# Changes to a minibinder against an Ecp2-like protein

Target, an Ecp2 effector protein-like domain-containing protein from Leotiomyceta: MQFSSFVLALFGFLSTLVTASQCTGHKENAGYCTVLTYEDRTTLNTSPPSTSQCERSCKDVLTDAGDWIVSFNGKPAGYVQHMVNSDCSFSVGRGTGEPSDYQFYMDNQDIVDIIDEVNVRFGGKHGGRVSAQGTMKCQGRLATWYVD

Starting binder, 66 residues: MEMYTLEDVKEFHKEMEKKVKNGEITAGEFGDKLIKKFYDRVKLNAEDKKKFKKLLKRIDELDDEQ

Folding the sequences together gives this model.
């Protein structure tokens, strides 16, 4: 039945369209940072965001102005810079072994690429909920990122 | 306030790259100096912005080569 086969193909295609990521941005463009590690922390968060909430955060990030300076100059130990502060938050803290005062460029594409990969790696493991952290290198400096 | 071009950034990058390769500064110190000199002082169109990002990513590649 050719029409029935067409309907099955449309359902498969529609499922693909439904799963299209709001975190894509412009994947062809270089960011400022290179991610080094991803750690799944979903089971350690008592209220992890949904992958859909994180996709909405990506949409909001991509709508806003582009470049960021992440700066730890004059900031206390344990300081994190909140770049996205919503139901799915993105923040950045110092990396291990770095001086207390430093700064680097980051952009919207860096942020949404991390969130996208968190959803891809971990979203299927916890019923559509995610929380993660990891490390990255930006202009010769290490930093720790958080998706919560 | 002095405004720089992408060519000014490339020239600075070449100078700092030599210093990293000869051990005079670290890649992180290079990054610190680049931001101190150029933050909010560079005129970049969209195409030049892509090249600027690649130059900054080059700092990490240089670090890995050391």
């Amino acid at each position: 039945m050719q029409f029935s086969s067409f309907v099955l193909a449309l359902f498969g295609f529609l499922s693909t369209l439904v799963t299209a990521s709001q975190c894509t941005g412009h994947k062809e463009n270089a960011g400022y940072c290179t991610v080094l590690t991803y750690e799944d922390r979903t089971t350690l968060n008592t209220s992890p965001p949904s992958t859909s909430q994180c996709e909405r955060s990506c949409k909001d990030v991509l709508t806003d102005a582009g470049d960021w300076i992440v700066s730890f100059n004059g900031k206390p130990a344990g300081y994190v810079q909140h770049m996205v502060n919503s139901d799915c938050s993105f923040s950045v803290g110092r990396g291990t072994g770095e001086p207390s005062d430093y700064q680097f460029y980051m952009d919207n594409q860096d942020i949404v690429d991390i969130i996208d990969e968190v959803n891809v790696r971990f979203g299927g493991k916890h019923g559509g909920r995610v929380s993660a952290q990891g490390t990255m290198k930006c202009q010769g400096r290490l930093a720790t990122w958080y998706v919560d | 306030m002095e405004m720089y071009t992408l060519e000014d950034v490339k020239e600075f990058h070449k100078e700092m790259e030599k210093k990293v390769k000869n051990g005079e500064i670290t890649a992180g110190e290079f990054g610190d100096k680049l931001i101190k000199k150029f933050y909010d002082r560079v005129k970049l169109n969209a195409e030049d912005k892509k090249k600027f990002k690649k130059l900054l990513k080059r700092i990490d590649e240089l670090d890995d080569e050391q």

The site combined target strand residues, including I69, Q103 to Y105, K137 and R141, with loops bearing Y32, D67, D107 and Q139. The binder faced it with helices 2 and 3 and the loop between them. Every structure and outcome here was computed, not measured.

## D32->F + K57->Q

Binder D32, in helix 2, formed a salt bridge with target R141. K57, in helix 3, lay against target G31, Y32 and C33, hydrogen-bonding to T34 and the C33 backbone. Against the starting design, the pair was predicted to leave a far poorer binder. No reliable pose emerged, perhaps because both charged contacts were removed together.

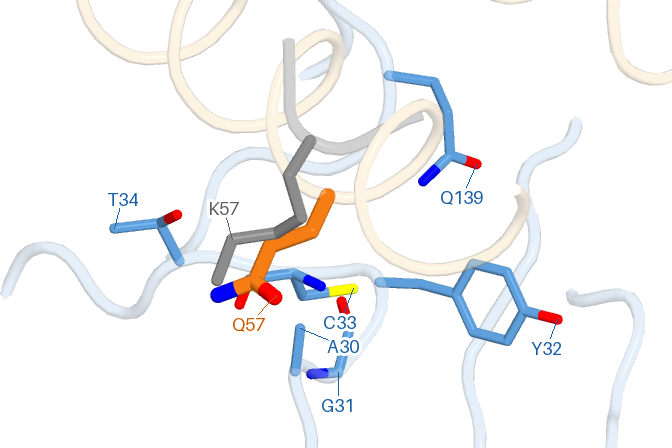
K57->Q laid onto the earlier pose near target G31 to T34, with the old side chain gray, the new one orange and target residues blue. These views use one predicted model apiece and draw its polar contacts as dashes; some don't hold up in repeat predictions, and the text doesn't count them.

## I35->K + I59->V

Binder I35, in helix 2, rested on target Q103, F104 and Y105, and I59, in helix 3, on Q139. Introduced together, these changes were a major setback for predicted binding. The placement became uncertain. Burying lysine against an aromatic patch was a plausible cause, though V59 may have contributed.

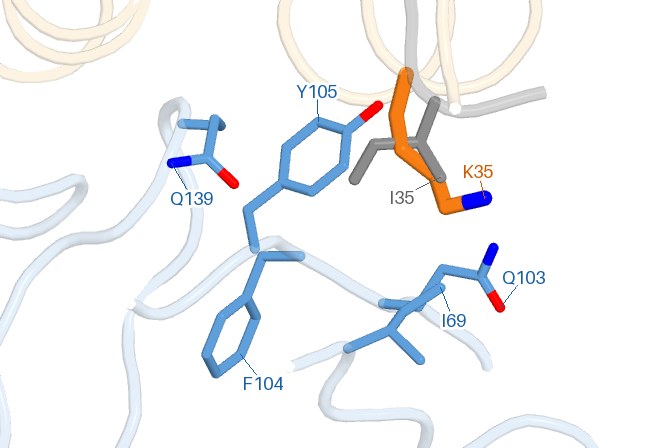
I35->K beside target I69 and Q103 to Y105.

## I35->V + D64->S

Binder I35 covered the target's Q103 to Y105 strand, while D64, in helix 3, paired with target K137. When this variant was modeled, the complex was stabilized, and it became the current lead. V35 kept the strand contacts, S64 made no lasting contact, and binder K57 lost its bond to target T34. Valine may have fitted more comfortably, but the contacts did not explain the gain.

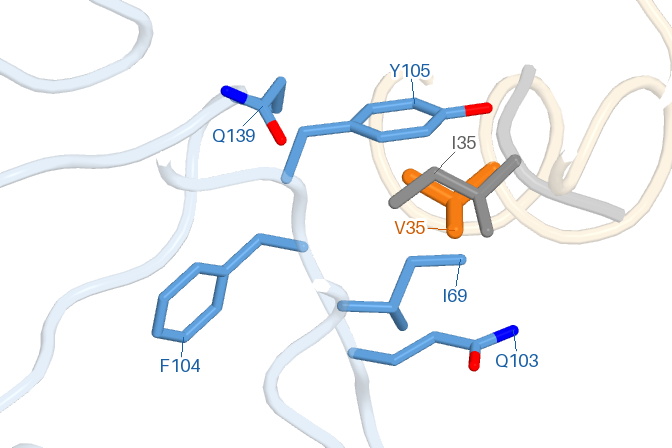
I35->V beside target I69 and Q103 to Y105.

## D60->Y

Binder D60, in helix 3, leaned on target K137 and hydrogen-bonded to the Q139 and G140 backbone. The predicted binding outlook for tyrosine was strongly negative, with no dependable pose. A compact carboxylate can accept backbone hydrogen bonds in a tight loop, which a bulky ring probably could not reproduce.

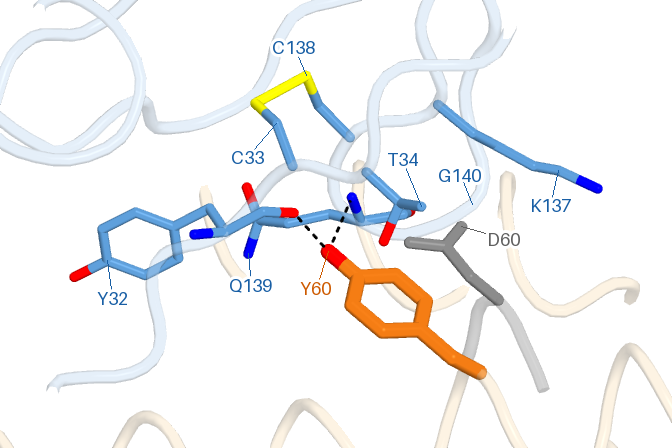
D60->Y beside target K137 to G140.

## F52->V

Binder F52, in helix 3, nestled against target Y32 and Y105. Against the current lead, valine was predicted to leave a much poorer binder. The model found no convincing placement, suggesting that valine was too short to span the two tyrosines.

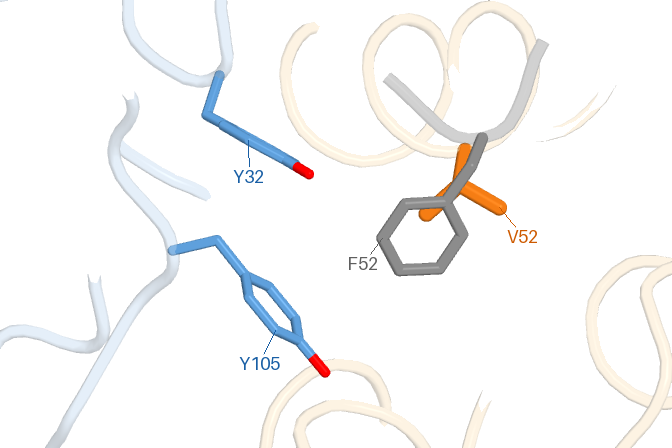
F52->V laid onto the earlier pose beside target Y32 and Y105.

## G28->L + L56->Y

Binder G28, in helix 2, hydrogen-bonded through its backbone to target R141. L56, in helix 3, touched target Y32, Y105 and Q139. In the prediction, the pair was a severe setback for binding and left the pose unresolved. Both changes added bulk, so either could have crowded the interface.

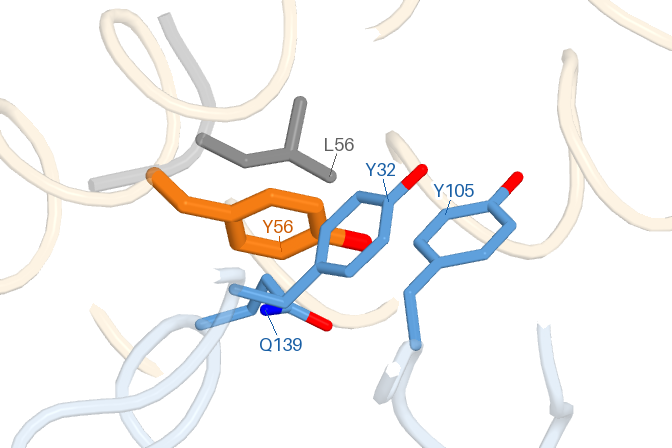
L56->Y laid onto the earlier pose among target Y32, Y105 and Q139.

## G28->Y + K50->Q

Binder G28 offered its backbone to target R141, while K50, in helix 3, only grazed target N29. When these changes were modeled, the complex was greatly destabilized and had no trustworthy pose. With K50 so peripheral, a ring obstructing glycine's close approach seemed the likelier cause.

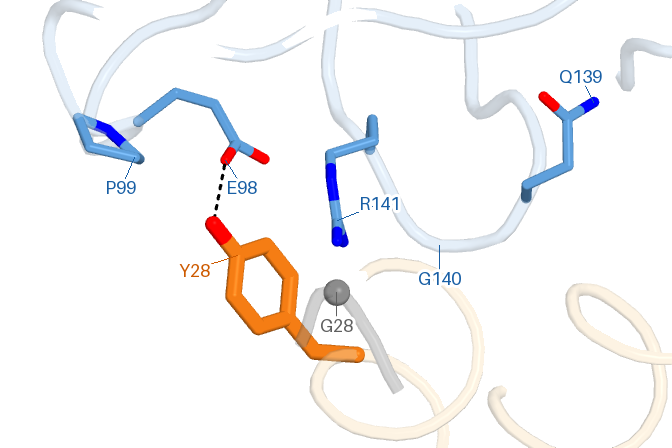
G28->Y near target E98, P99 and Q139 to R141.

## A27->M + D32->N

In helix 2, binder A27 brushed target Q139 and G140, and D32 paired with target R141. The computed binding outlook was sharply negative, again without a settled pose. Asparagine keeps aspartate's shape but not its charge, so the result pointed toward the salt bridge, although methionine's bulk could also have mattered.

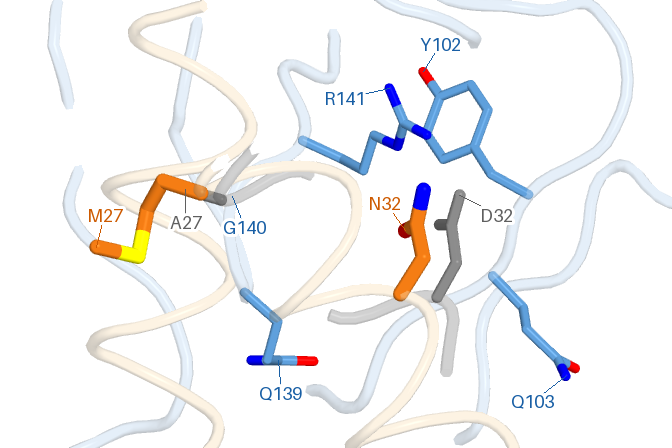
D32->N + A27->M laid onto the earlier pose near target Y102, Q103 and Q139 to R141.

## Y39->V + K57->P

Binder Y39, in the loop, contacted target I69 and bonded through its backbone to Y105. K57 lay along target G31 to C33, bonding to the C33 backbone. The pair was predicted to leave a far weaker binder than the current lead, and no credible pose formed. Proline may have distorted helix 3, while valine offered I69 less surface.

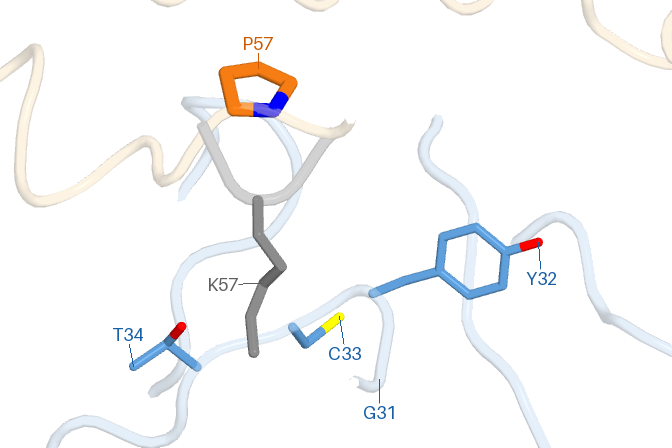
K57->P laid onto the earlier pose beside target G31 to T34.

## K50->V + S64->D

Binder K50 skimmed target N29, and S64 had no stable partner. Introduced into this binder, the changes improved predicted binding and gave the new current lead. V50 stayed peripheral, while D64 restored the salt bridge to target K137. Binder K57 regained its bond to target T34 but left G31. The restored charge plausibly helped, yet an earlier variant had improved while losing it, and V50 may have shared the credit.

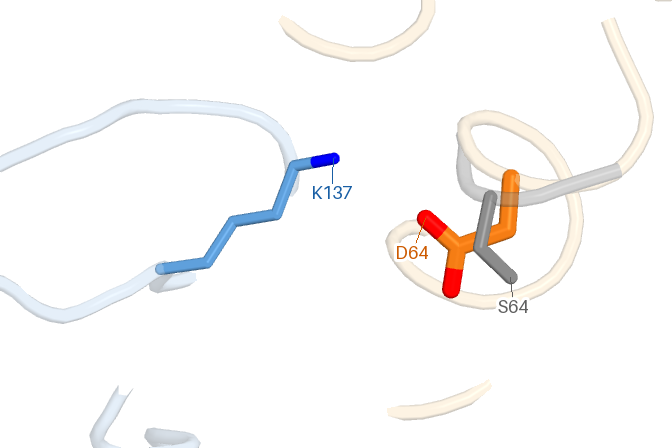
S64->D beside target K137.

## L56->A

Binder L56 sat among target Y32, Y105 and Q139. When alanine was modeled there, the complex was stabilized, and this variant became the current lead. A56 kept Y32 and Q139 but no longer reached Y105. Elsewhere, binder L34 met target Y105, V35 reached target I69, and the D32 backbone bonded to target Q103, while K57 lost target T34. The smaller side chain probably let helix 2 settle closer, consistent with the poor showing of the variant carrying Y56.

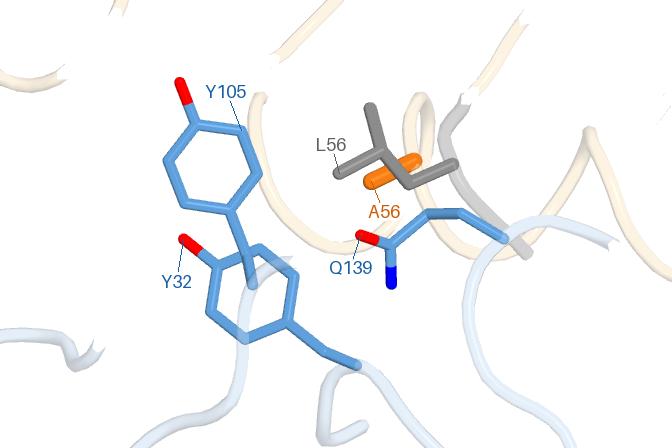
L56->A among target Y32, Y105 and Q139.

## A27->H + K57->S

Binder A27 lightly touched target Q139 and G140, while K57 lay on target Y32 and bonded to the C33 backbone. The predicted binding outlook was negative. H27 remained marginal, S57 merely brushed target A30 and G31, and binder A56 lost target Q139. Serine probably lacked lysine's reach, though its effect was not isolated.

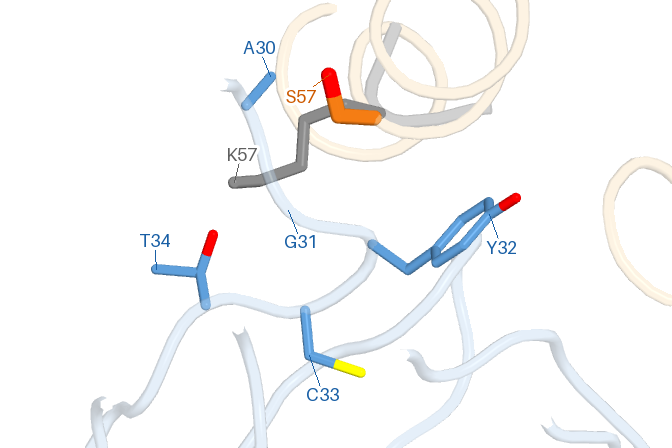
K57->S beside target A30 to T34.

## K49->Y

Binder K49, in helix 3, formed a salt bridge with target D67. Against the current lead, tyrosine was predicted to leave a much poorer binder. Y49 lay against target G66 and D67 and hydrogen-bonded to D67, but binder Y39 lost target I69 and K57 lost target Y32. A neutral hydrogen bond apparently could not replace the charge pair, and the ring may have shifted the binder.

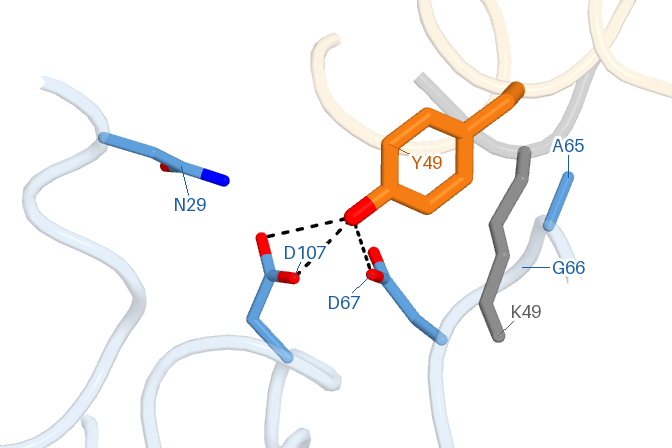
K49->Y near target G66 and D67, with the old binder laid onto the new pose.

## G28->H + D63->F

Binder G28 made its backbone bond to target R141, and D63, in helix 3, lay against target K137 in a salt bridge. Together, the changes were a large setback for modeled binding, with no clear pose. Crowding at position 28 would fit all the variants there, but the lost charge offered another explanation.

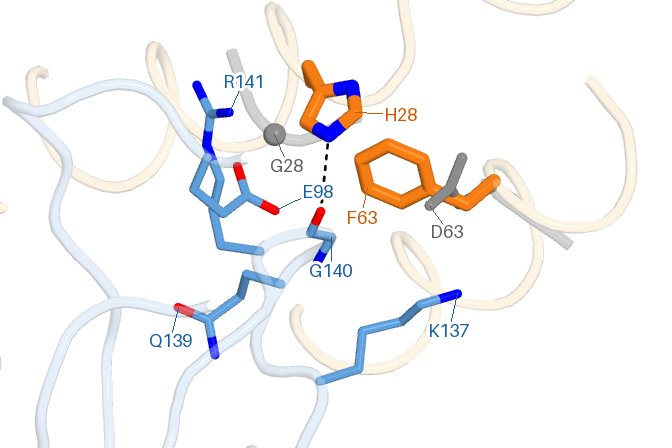
G28->H + D63->F near target K137 and Q139 to R141.

## F38->R + K57->Q

Binder F38, in helix 2, barely reached target Y105, while K57 engaged target Y32 and the C33 backbone. When the pair was modeled, the complex was strongly destabilized. R38 grazed target I69 and Y105, and Q57 bonded to the G31 backbone instead. Binder D40 gained contacts with target Y105, but Y39, K53 and A56 lost theirs with target I69, A30 and Q139, respectively. The interface seemed to have shifted, and either change could have caused that.

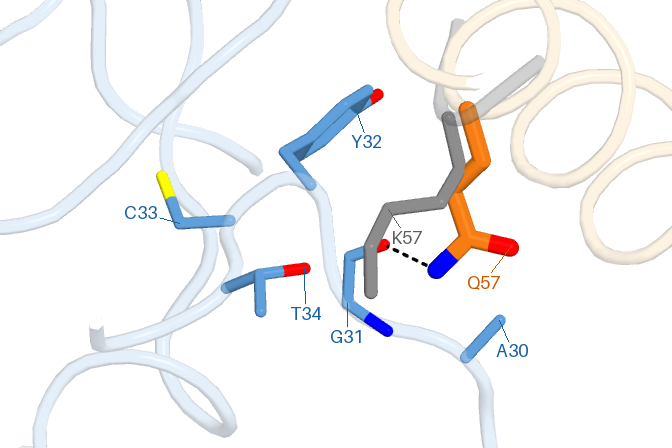
K57->Q beside target A30 to T34.

## F38->W

Binder F38 made only glancing contact with target Y105. The predicted binding outlook for tryptophan was strongly negative. W38 touched Y105 just as lightly, so the contacts did not explain the loss. The larger ring may have disturbed the binder's own packing.

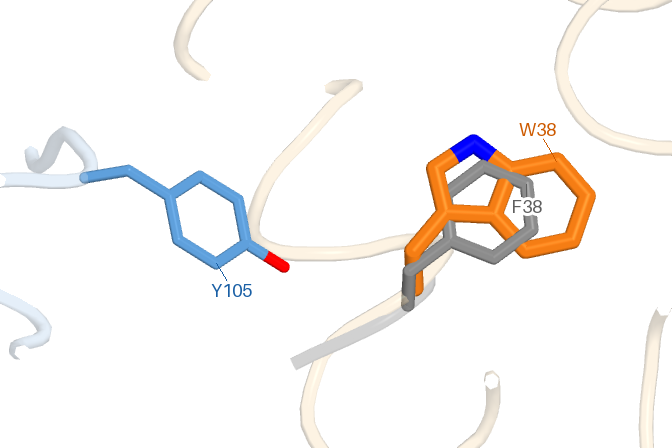
F38->W beside target Y105.

## The final design and the target's preferences

The best design carried I35->V + K50->V + L56->A, with D64 restored: MEMYTLEDVKEFHKEMEKKVKNGEITAGEFGDKLVKKFYDRVKLNAEDKVKFKKLAKRIDELDDEQ

It was predicted to bind far better than the start, with a confidently modeled interface.

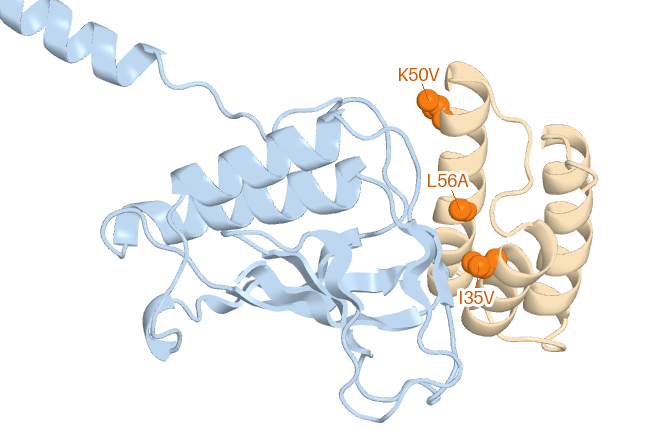
The final complex, with the target pale blue, the binder pale orange and side chains that differ from the start as orange spheres.

The predictions favored a close nonpolar fit around target Y32, I69 and Y105. Binder F52 supplied the large ring, supported by L34 and Y39, while compact side chains suited positions 35 and 56. Alanine at 56 was the only gain traced to a single change.

Around that center, they favored binder D60 at the target's Q139 and G140 backbone and K49 opposite target D67. Evidence from paired changes also supported glycine at binder position 28 and aspartate at 32 near target R141, aspartate at 63 near K137, and lysine at 57 reaching C33. Binder K53 paired with target D107 but was never varied, and the evidence on D64 was mixed.

The predictions argued against shrinking F52, putting rings at 49 or 60, and enlarging F38 despite its faint target contact. Less directly, they disfavored bulk at 28 or 56, charge at 35 and proline within helix 3.